The chemical problem at this site is how to grip a surface that is largely polar. The target, a GST N-terminal domain-containing protein from Pseudomonadota, presents a glutamine-rich helix, a stretch of strand with some hydrophobic side chains, and a C-terminal helix. Polar groups already have water for a partner, so a binder that covers them has to repay the cost of displacing it.

The target sequence is: MKWFFKTFFKTLRIVMTPFMLLWEMVTTPKGVVRQPQAQRLVDQQCQNLALYQFKTCPFCIKVRRELSRLSLDIALLDAQKQPQNREALLQGGGRIKVPCLKITDEQGNIQWMYESSDIIQYLHGRFA

The starting binder is an antibody Fv: VH: QVQLVQSGAEVKKPGASVKVSCKGSGYNFKFQYVHWVRQAPGQRLEWIGEIFPLFRSTKYNQKFKGRVTLTVDISASTAYMELSSLRSEDTAVYYCARDAGSGYFDIWGQGTLVTVSS VL: DVVMTQSPLSLPVTPGEPASISCRSSQSLLDSYGVNYLNWYLQKPGQSPQLLIYGAKLRASGVPDRFSGSGSGTDFTLKISRVEAEDVGVYYCMQSRRTPWTFGQGTKVEIK

Structure prediction before any mutation:
């Protein structure tokens, strides 16, 4: 019985993946438009941010939609299929959980922010 | 409305400590930097330091190293600046200011006069 | 520390006339993204400072378009196209590229 449910949900995930990604592409909101100089300031600040994520994780999709809405060019690091990213997330953040926002300050100090709601509020507080 | 409200004026003797509060309202306090800046009579503005409430991470102007401590109480949406070993030259108006991380202060508190007299 | 130098330190003006304030930094405030970490504040009499310009050229929300900023690197200018009575006070430039963040001496603008 557990084997059947495990196989069923694995198969369902594989079948639904392309539809989830297509839905995200179609429904992604148009981003805010800033003056070019203001957008350069935002882009510079985004260089110190990176999002560890799985492409089909619903919470990761929620964060990516907010990145698009706020016109933020933040590095997206695949922690599902890229072992280097998964190891960096574990070593730095302490656990393999996504989404996680890596925040690097000017002195190289790193903060690891988990929870999609906190990440979205942080991005809104800085960039909205 | 977004605002920063500071504690009232203080009179202190040399060698004492002062703790100034700064309550933020109208925004999500834990996701915005709080900076502290002072202005002695007839002097330019002087940056003291910053704190990011969520991580409680701080930076200090080395001029004040060892004498200043920045803290926050997130549940009260309040930042604190404590300055110890006060001297007469520490007499100034102390401001808190908000920064979203972009390196400019969009909202300032009303200022707190700290007078150090012997 | 980055030294910020303003000129002039006192600027008496006639209402309706233009005003110009210079700010020079001892180090470049321009980064590799083309961002200048130079801000302008106005401190009106009896008030706390208020933001006018950030990024050398961008007006803060609610700031009238008679205020404009220009310059890059080490030399910056704040211009007021037509000074009004409410514009009196002390204007400060500030750099935020390097800690400690530092301010200019201030330029006192007053009606003559």
């Amino acid at each position: 019985m557990k084997w059947f449910f495990k196989t069923f949900f694995k198969t369902l995930r594989i079948v639904m993946t392309p539809f989830m990604l297509l839905w995200e592409m179609v429904t992604t909101p148009k981003g805010v438009v800033r003056q070019p100089q203001a957008q350069r300031l935002v882009d510079q600040q985004c260089q110190n941010l990176a999002l560890y994520q799985f492409k089909t994780c619903p919470f990761c999709i929620k964060v990516r939609r907010e990145l698009s809405r706020l016109s933020l060019d933040i590095a997206l690091l695949d922690a599902q299929k890229q072992p280097q990213n998964r190891e960096a997330l574990l070593q730095g953040g302490g656990r393999i959980k996504v989404p996680c926002l890596k925040i690097t300050d000017e002195q190289g100090n790193i903060q690891w922010m988990y929870e999609s709601s906190d990440i979205i509020q942080y991005l809104h507080g800085r960039f909205a | 409305q977004v605002q920063l409200v500071q504690s009232g004026a203080e009179v202190k003797k040399p060698g004492a400590s002062v703790k100034v509060s700064c309550k933020g309202s109208g925004y999500n306090f834990k996701f915005q930097y709080v900076h502290w800046v002072r202005q002695a009579p007839g002097q330019r503005l002087e940056w003291i330091g910053e704190i990011f409430p969520l991580f409680r991470s701080t930076k200090y102007n080395q001029k004040f190293k060892g004498r200043v401590t920045l803290t926050v109480d997130i549940s009260a949406s309040t930042a604190y600046m404590e300055l110890s070993s006060l001297r007469s030259e520490d007499t100034a108006v102390y401001y808190c200011a908000r920064d979203a991380g972009s390196g400019y202060f969009d909202i300032w508190g009303q200022g707190t006069l700290v007078t150090v007299s012997s | 520390d980055v030294v910020m130098t303003q000129s002039p330190l006192s600027l008496p003006v006639t209402p309706g006339e233009p005003a110009s304030i210079s700010c020079r930094s001892s180090q470049s405030l321009l980064d590799s993204y083309g961002v200048n970490y130079l801000n302008w504040y106005l401190q009106k009499p009896g008030q706390s400072p208020q933001l006018l310009i950030y990024g050398a050229k961008l007006r803060a929300s609610g700031v009238p378009d008679r205020f404009s900023g220009s310059g890059s690197g080490t030399d910056f200018t704040l211009k007021i196209s037509r000074v009004e009575a409410e514009d009196v006070g002390v204007y400060y430039c500030m750099q935020s590229r390097r800690t400690p963040w530092t301010f200019g001496q201030g330029t006192k603008v007053e009606i003559k």

Numbering runs sequentially along each chain and follows no antibody scheme. All structures and binding effects here are computed, and would need experiments to confirm them. Each candidate is made from the best design so far, the incumbent, and compared with it.

Heavy-chain F55T leaves the predicted hold on the target far looser than that of the starting design. The phenylalanine, in CDR-H2, rests against target strand residues I103 and Q111. Threonine offers much less nonpolar surface, a likely cause, though the candidate has no reliable bound structure to inspect.

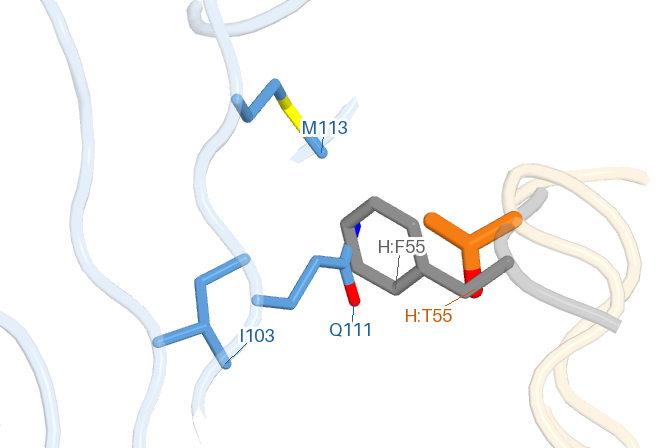
Heavy-chain F55T beside target I103, Q111 and M113, with the old side chain gray, the new one orange and target residues blue. The close-ups each come from a single predicted structure, whose polar contacts are dashed; the discussion ignores those that don't recur across predictions.

Carrying heavy-chain F55I, the binder is predicted to attach far less firmly. Again its placement is uncertain. Isoleucine is thoroughly hydrophobic, so the contact with target I103 and Q111 seems to need the reach or flat face of a ring as well.

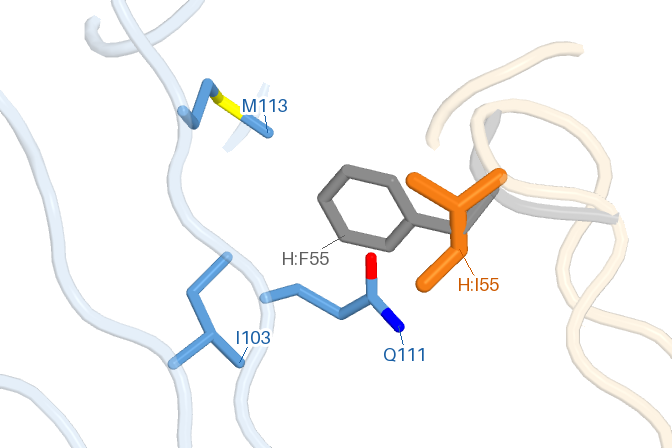
Heavy-chain F55I, laid onto the earlier design's pose, with target I103, Q111 and M113.

Given heavy-chain K59E, the candidate is expected to fall short of the incumbent. This CDR-H2 lysine only grazes target loop residues E106 and Q107. Reversing its charge beside an acidic residue plausibly creates repulsion, but the resulting complex is too uncertain to show that.

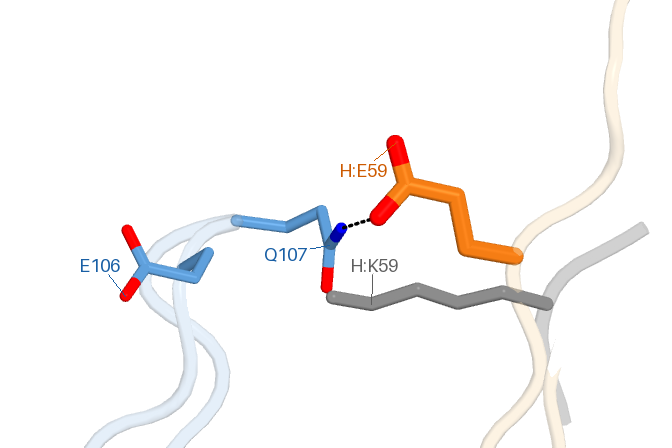
Heavy-chain K59E near target E106 and Q107.

With light-chain Y37F, the computed verdict is essentially no change. The CDR-L1 tyrosine hydrogen bonds to target Q44 on the glutamine-rich helix, whereas phenylalanine merely brushes it. The hydroxyl apparently adds little net benefit. A tie leaves the incumbent in place, here and throughout.

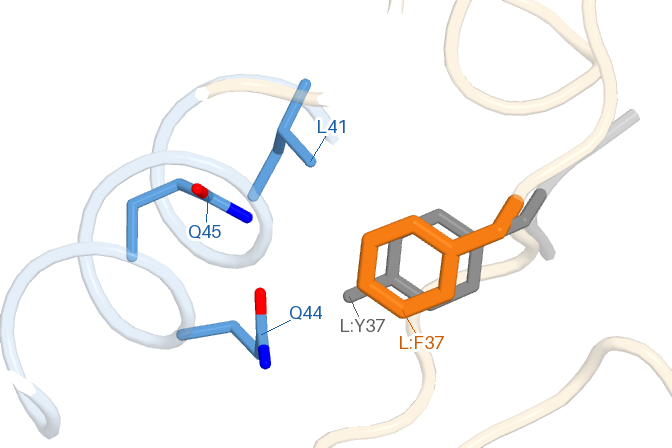
Light-chain Y37F with target L41, Q44 and Q45.

Light-chain Y37Q makes the modelled grip far looser. Glutamine could in principle replace the hydrogen bond to target Q44, yet no dependable binding arrangement emerges. Since phenylalanine is tolerated, the ring looks like the important part of this tyrosine.

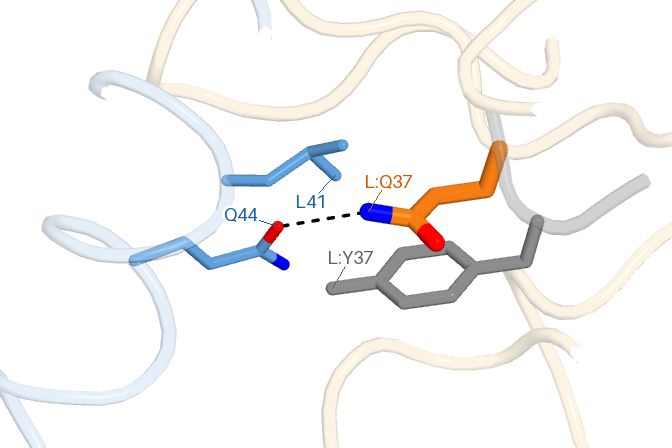
Light-chain Y37Q with target L41 and Q44.

Carrying light-chain Y33K, the binder is expected to attach about as firmly as before. This CDR-L1 tyrosine lies along target D43, Q44 and Q47 and hydrogen bonds to Q47. Lysine keeps contact with Q44 and Q47, without that bond. Elsewhere, heavy-chain K59 gains a salt bridge to target D105 while heavy-chain A100 loses its backbone hydrogen bond to target R126, so gains and losses may cancel.

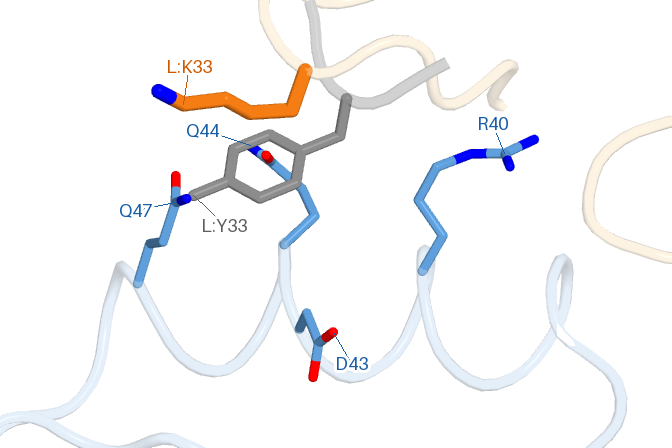
Light-chain Y33K alongside target R40, D43, Q44 and Q47.

Given heavy-chain A100Y, predicted binding falls far short of the incumbent, which is still the starting design. The CDR-H3 alanine sits against target R126 and bonds to it through its own backbone. The tyrosine candidate cannot be placed with confidence; perhaps a broad, rigid ring fits poorly against the end of this helix.

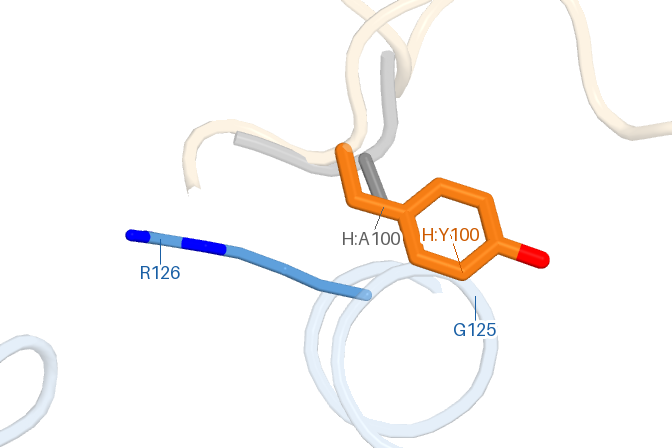
Heavy-chain A100Y next to target G125 and R126.

If heavy-chain L54Y is introduced, the computed verdict is a large improvement. Leucine at this CDR-H2 position hardly reaches target M113. Tyrosine lies against both M113 and D118 and hydrogen bonds to D118, which suggests a good match: a ring for the methionine and a hydroxyl for the carboxylate. Heavy-chain F31 also picks up target M113, and heavy-chain F55 picks up target W112. This candidate becomes the incumbent.

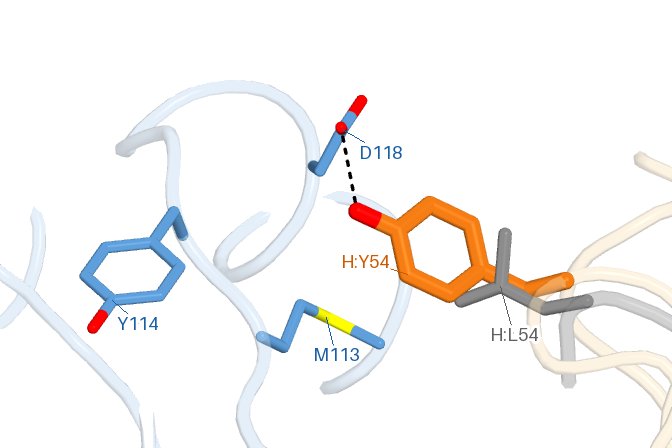
Heavy-chain L54Y with target M113, Y114 and D118.

Heavy-chain F31Y leaves the predicted hold about as it was. The CDR-H1 phenylalanine covers target M113, D118, Q121 and Y122. Tyrosine adds a hydrogen bond to D118 but gives up the M113 contact, apparently an even trade.

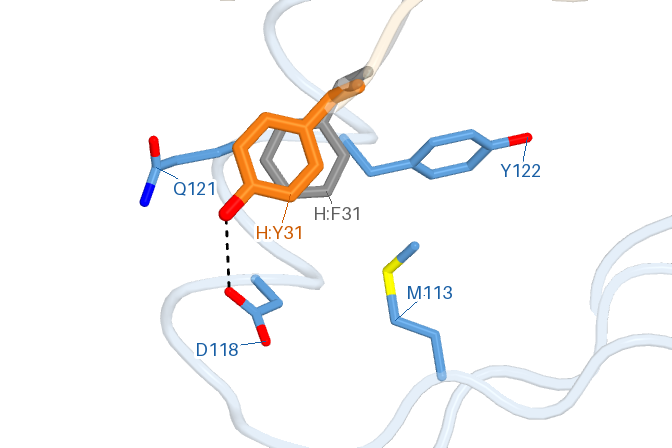
Heavy-chain F31Y among target M113, D118, Q121 and Y122.

Carrying heavy-chain S102G, the binder is modelled as attaching with roughly equal firmness. The CDR-H3 serine hydrogen bonds to target Q45, which glycine scarcely contacts. That bond may be worth little more than the bonds to water it replaces.

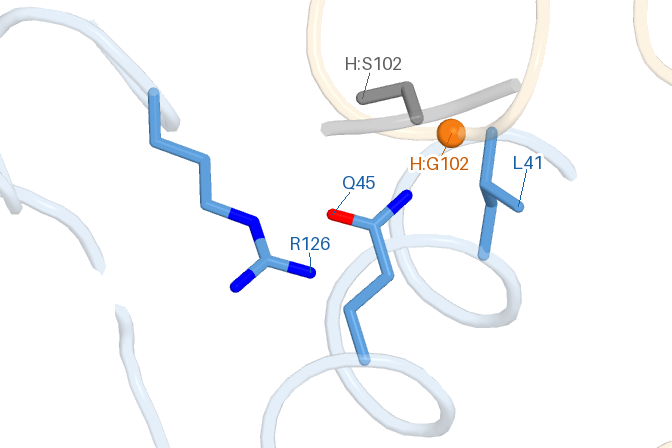
Heavy-chain S102G with target L41, Q45 and R126.

Given heavy-chain F55Y, the candidate is expected to bind less well than the incumbent. Phenylalanine now contacts target I103, Q111, W112 and M113. Tyrosine adds hydrogen bonds to the backbone of W112 and M113 but loses I103. The new bonds probably fail to repay burying a hydroxyl and giving up a hydrophobic contact.

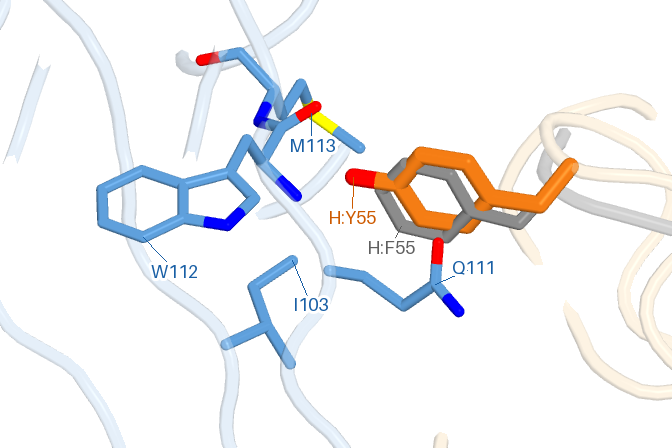
Heavy-chain F55Y against target I103, Q111, W112 and M113.

If heavy-chain F55T is introduced with L54Y already present, the prediction is impaired binding. Of the target residues the ring touches, threonine retains only Q111, to which it hydrogen bonds. Heavy-chain F52 gains contact with target Q111 and the heavy-chain S102 backbone bonds to target Q45, but heavy-chain Y54 loses its bond to target D118. The ring may therefore also help position its neighbour.

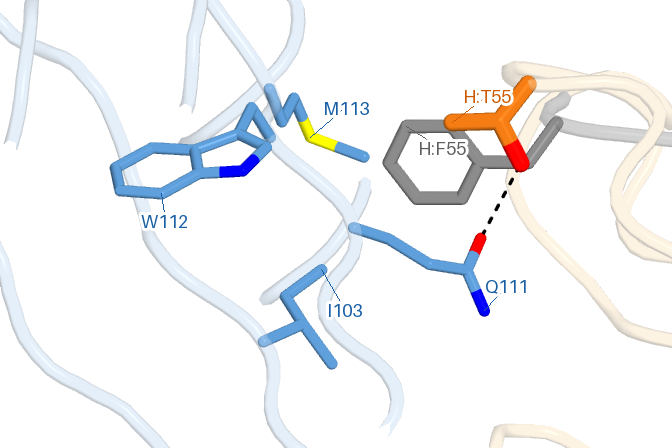
Heavy-chain F55T with target I103, Q111, W112 and M113.

Heavy-chain Q32H leaves the computed grip much the same. Both glutamine and histidine at this CDR-H1 position hydrogen bond to the backbone of target G125, and histidine also leans against that residue. Either donor seems to serve.

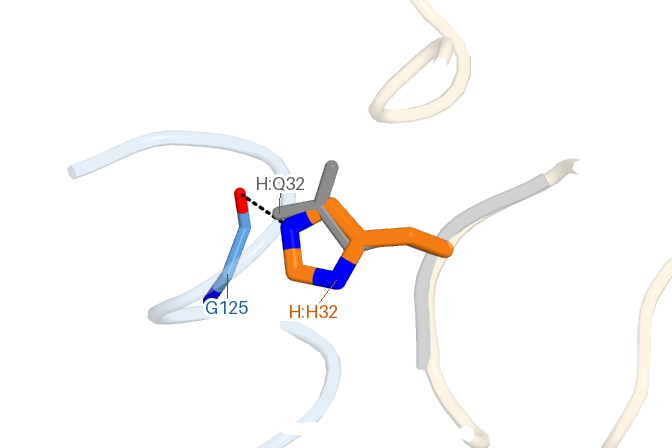
Heavy-chain Q32H beside target G125.

Carrying light-chain T99S, the binder is predicted to attach about equally well. The CDR-L3 threonine only skims target E106 and Q107, and serine makes no lasting contact, so there is presumably little to lose with the methyl group.

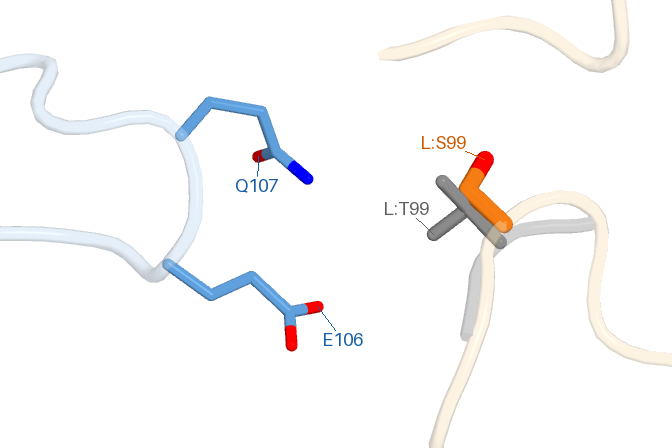
Light-chain T99S near target E106 and Q107.

Given heavy-chain F31L, the candidate is expected to trail the incumbent. Leucine touches the same target residues, M113, D118, Q121 and Y122, but its surroundings change. Heavy-chain Q32 loses its bond to the target G125 backbone, and heavy-chain Y54 its bond to target D118. A new salt bridge from heavy-chain K30 to target D118 and contact between heavy-chain F52 and target M113 evidently do not compensate. As tyrosine is tolerated, an aromatic ring may keep this region in register.

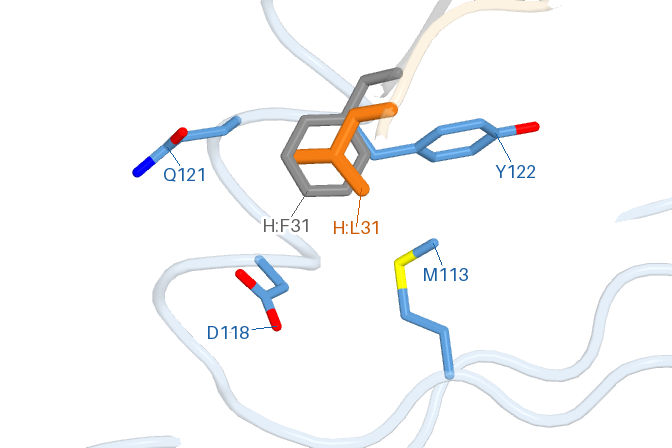
Heavy-chain F31L among target M113, D118, Q121 and Y122.

With heavy-chain A100R, the computed verdict is improvement. In the incumbent, alanine simply rests on target R126. Arginine instead hydrogen bonds to the backbone of target G125 and A128, while heavy-chain K59 gains a bond to target Q107. A helix's C-terminal end exposes carbonyl oxygens, which a flexible, positively charged donor can reach. That could explain why arginine helps where the similarly bulky tyrosine hurts. The edit is carried forward alongside heavy-chain L54Y.

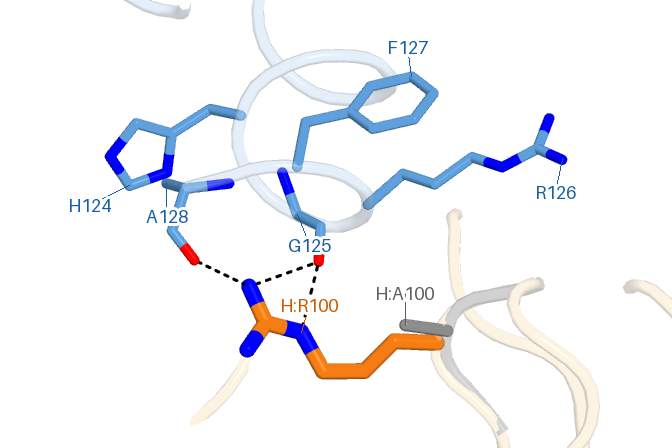
Heavy-chain A100R with target H124, G125, R126, F127 and A128.

Light-chain D31A tightens the predicted hold relative to the incumbent. The CDR-L1 aspartate makes only marginal contact with target Q44, whereas alanine settles against it. Light-chain S32 gains a hydrogen bond to target Q47, light-chain V35 meets target R40, and the heavy-chain S102 backbone bonds to target Q45, although heavy-chain K59 loses its bond to target Q107. Removing a strongly hydrated carboxylate may let the loop sit closer to the helix. This edit is kept too.

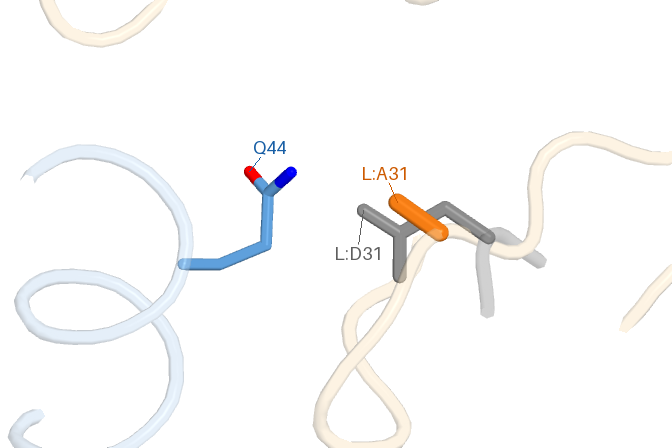
Light-chain D31A beside target Q44.

The best design overall is heavy-chain L54Y + heavy-chain A100R + light-chain D31A, predicted to bind far better than the start, with a confidently modelled interface.

Its sequence is: VH: QVQLVQSGAEVKKPGASVKVSCKGSGYNFKFQYVHWVRQAPGQRLEWIGEIFPYFRSTKYNQKFKGRVTLTVDISASTAYMELSSLRSEDTAVYYCARDRGSGYFDIWGQGTLVTVSS VL: DVVMTQSPLSLPVTPGEPASISCRSSQSLLASYGVNYLNWYLQKPGQSPQLLIYGAKLRASGVPDRFSGSGSGTDFTLKISRVEAEDVGVYYCMQSRRTPWTFGQGTKVEIK

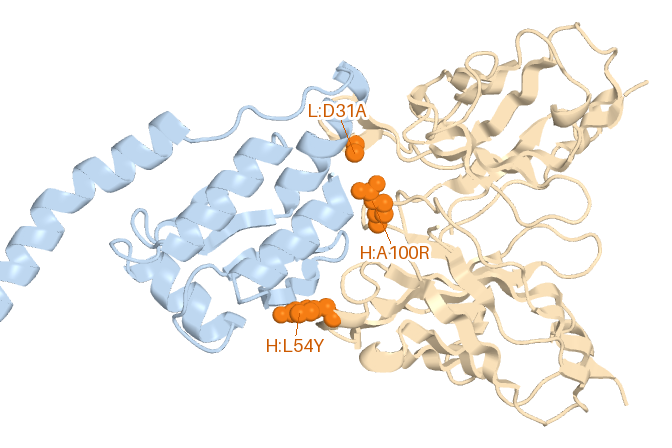
The final complex, with the target pale blue, the binder pale orange and the side chains that differ from the start as orange spheres.

For this target, the predictions favor an aromatic cluster over the strand surface and the adjoining helix. Heavy-chain 55 does best as phenylalanine against target Q111 to M113, heavy-chain 54 as tyrosine reaching target M113 and D118, and heavy-chain 31 as either ring. At the target's C-terminus, they favor arginine at heavy-chain 100, donating hydrogen bonds to the backbone. Along the glutamine-rich helix, they favor a ring at light-chain 37 and small, neutral alanine at light-chain 31. Heavy-chain 32 and 102 and light-chain 33 and 99 each tolerate the one replacement tried.

The same predictions argue against replacing the rings at heavy-chain 31 and 55 or light-chain 37 with nonaromatic side chains, placing tyrosine at heavy-chain 55 or 100, and putting an acid at heavy-chain 59 near target D105 and E106. An added hydrogen bond appears most useful when the existing hydrophobic contacts survive it.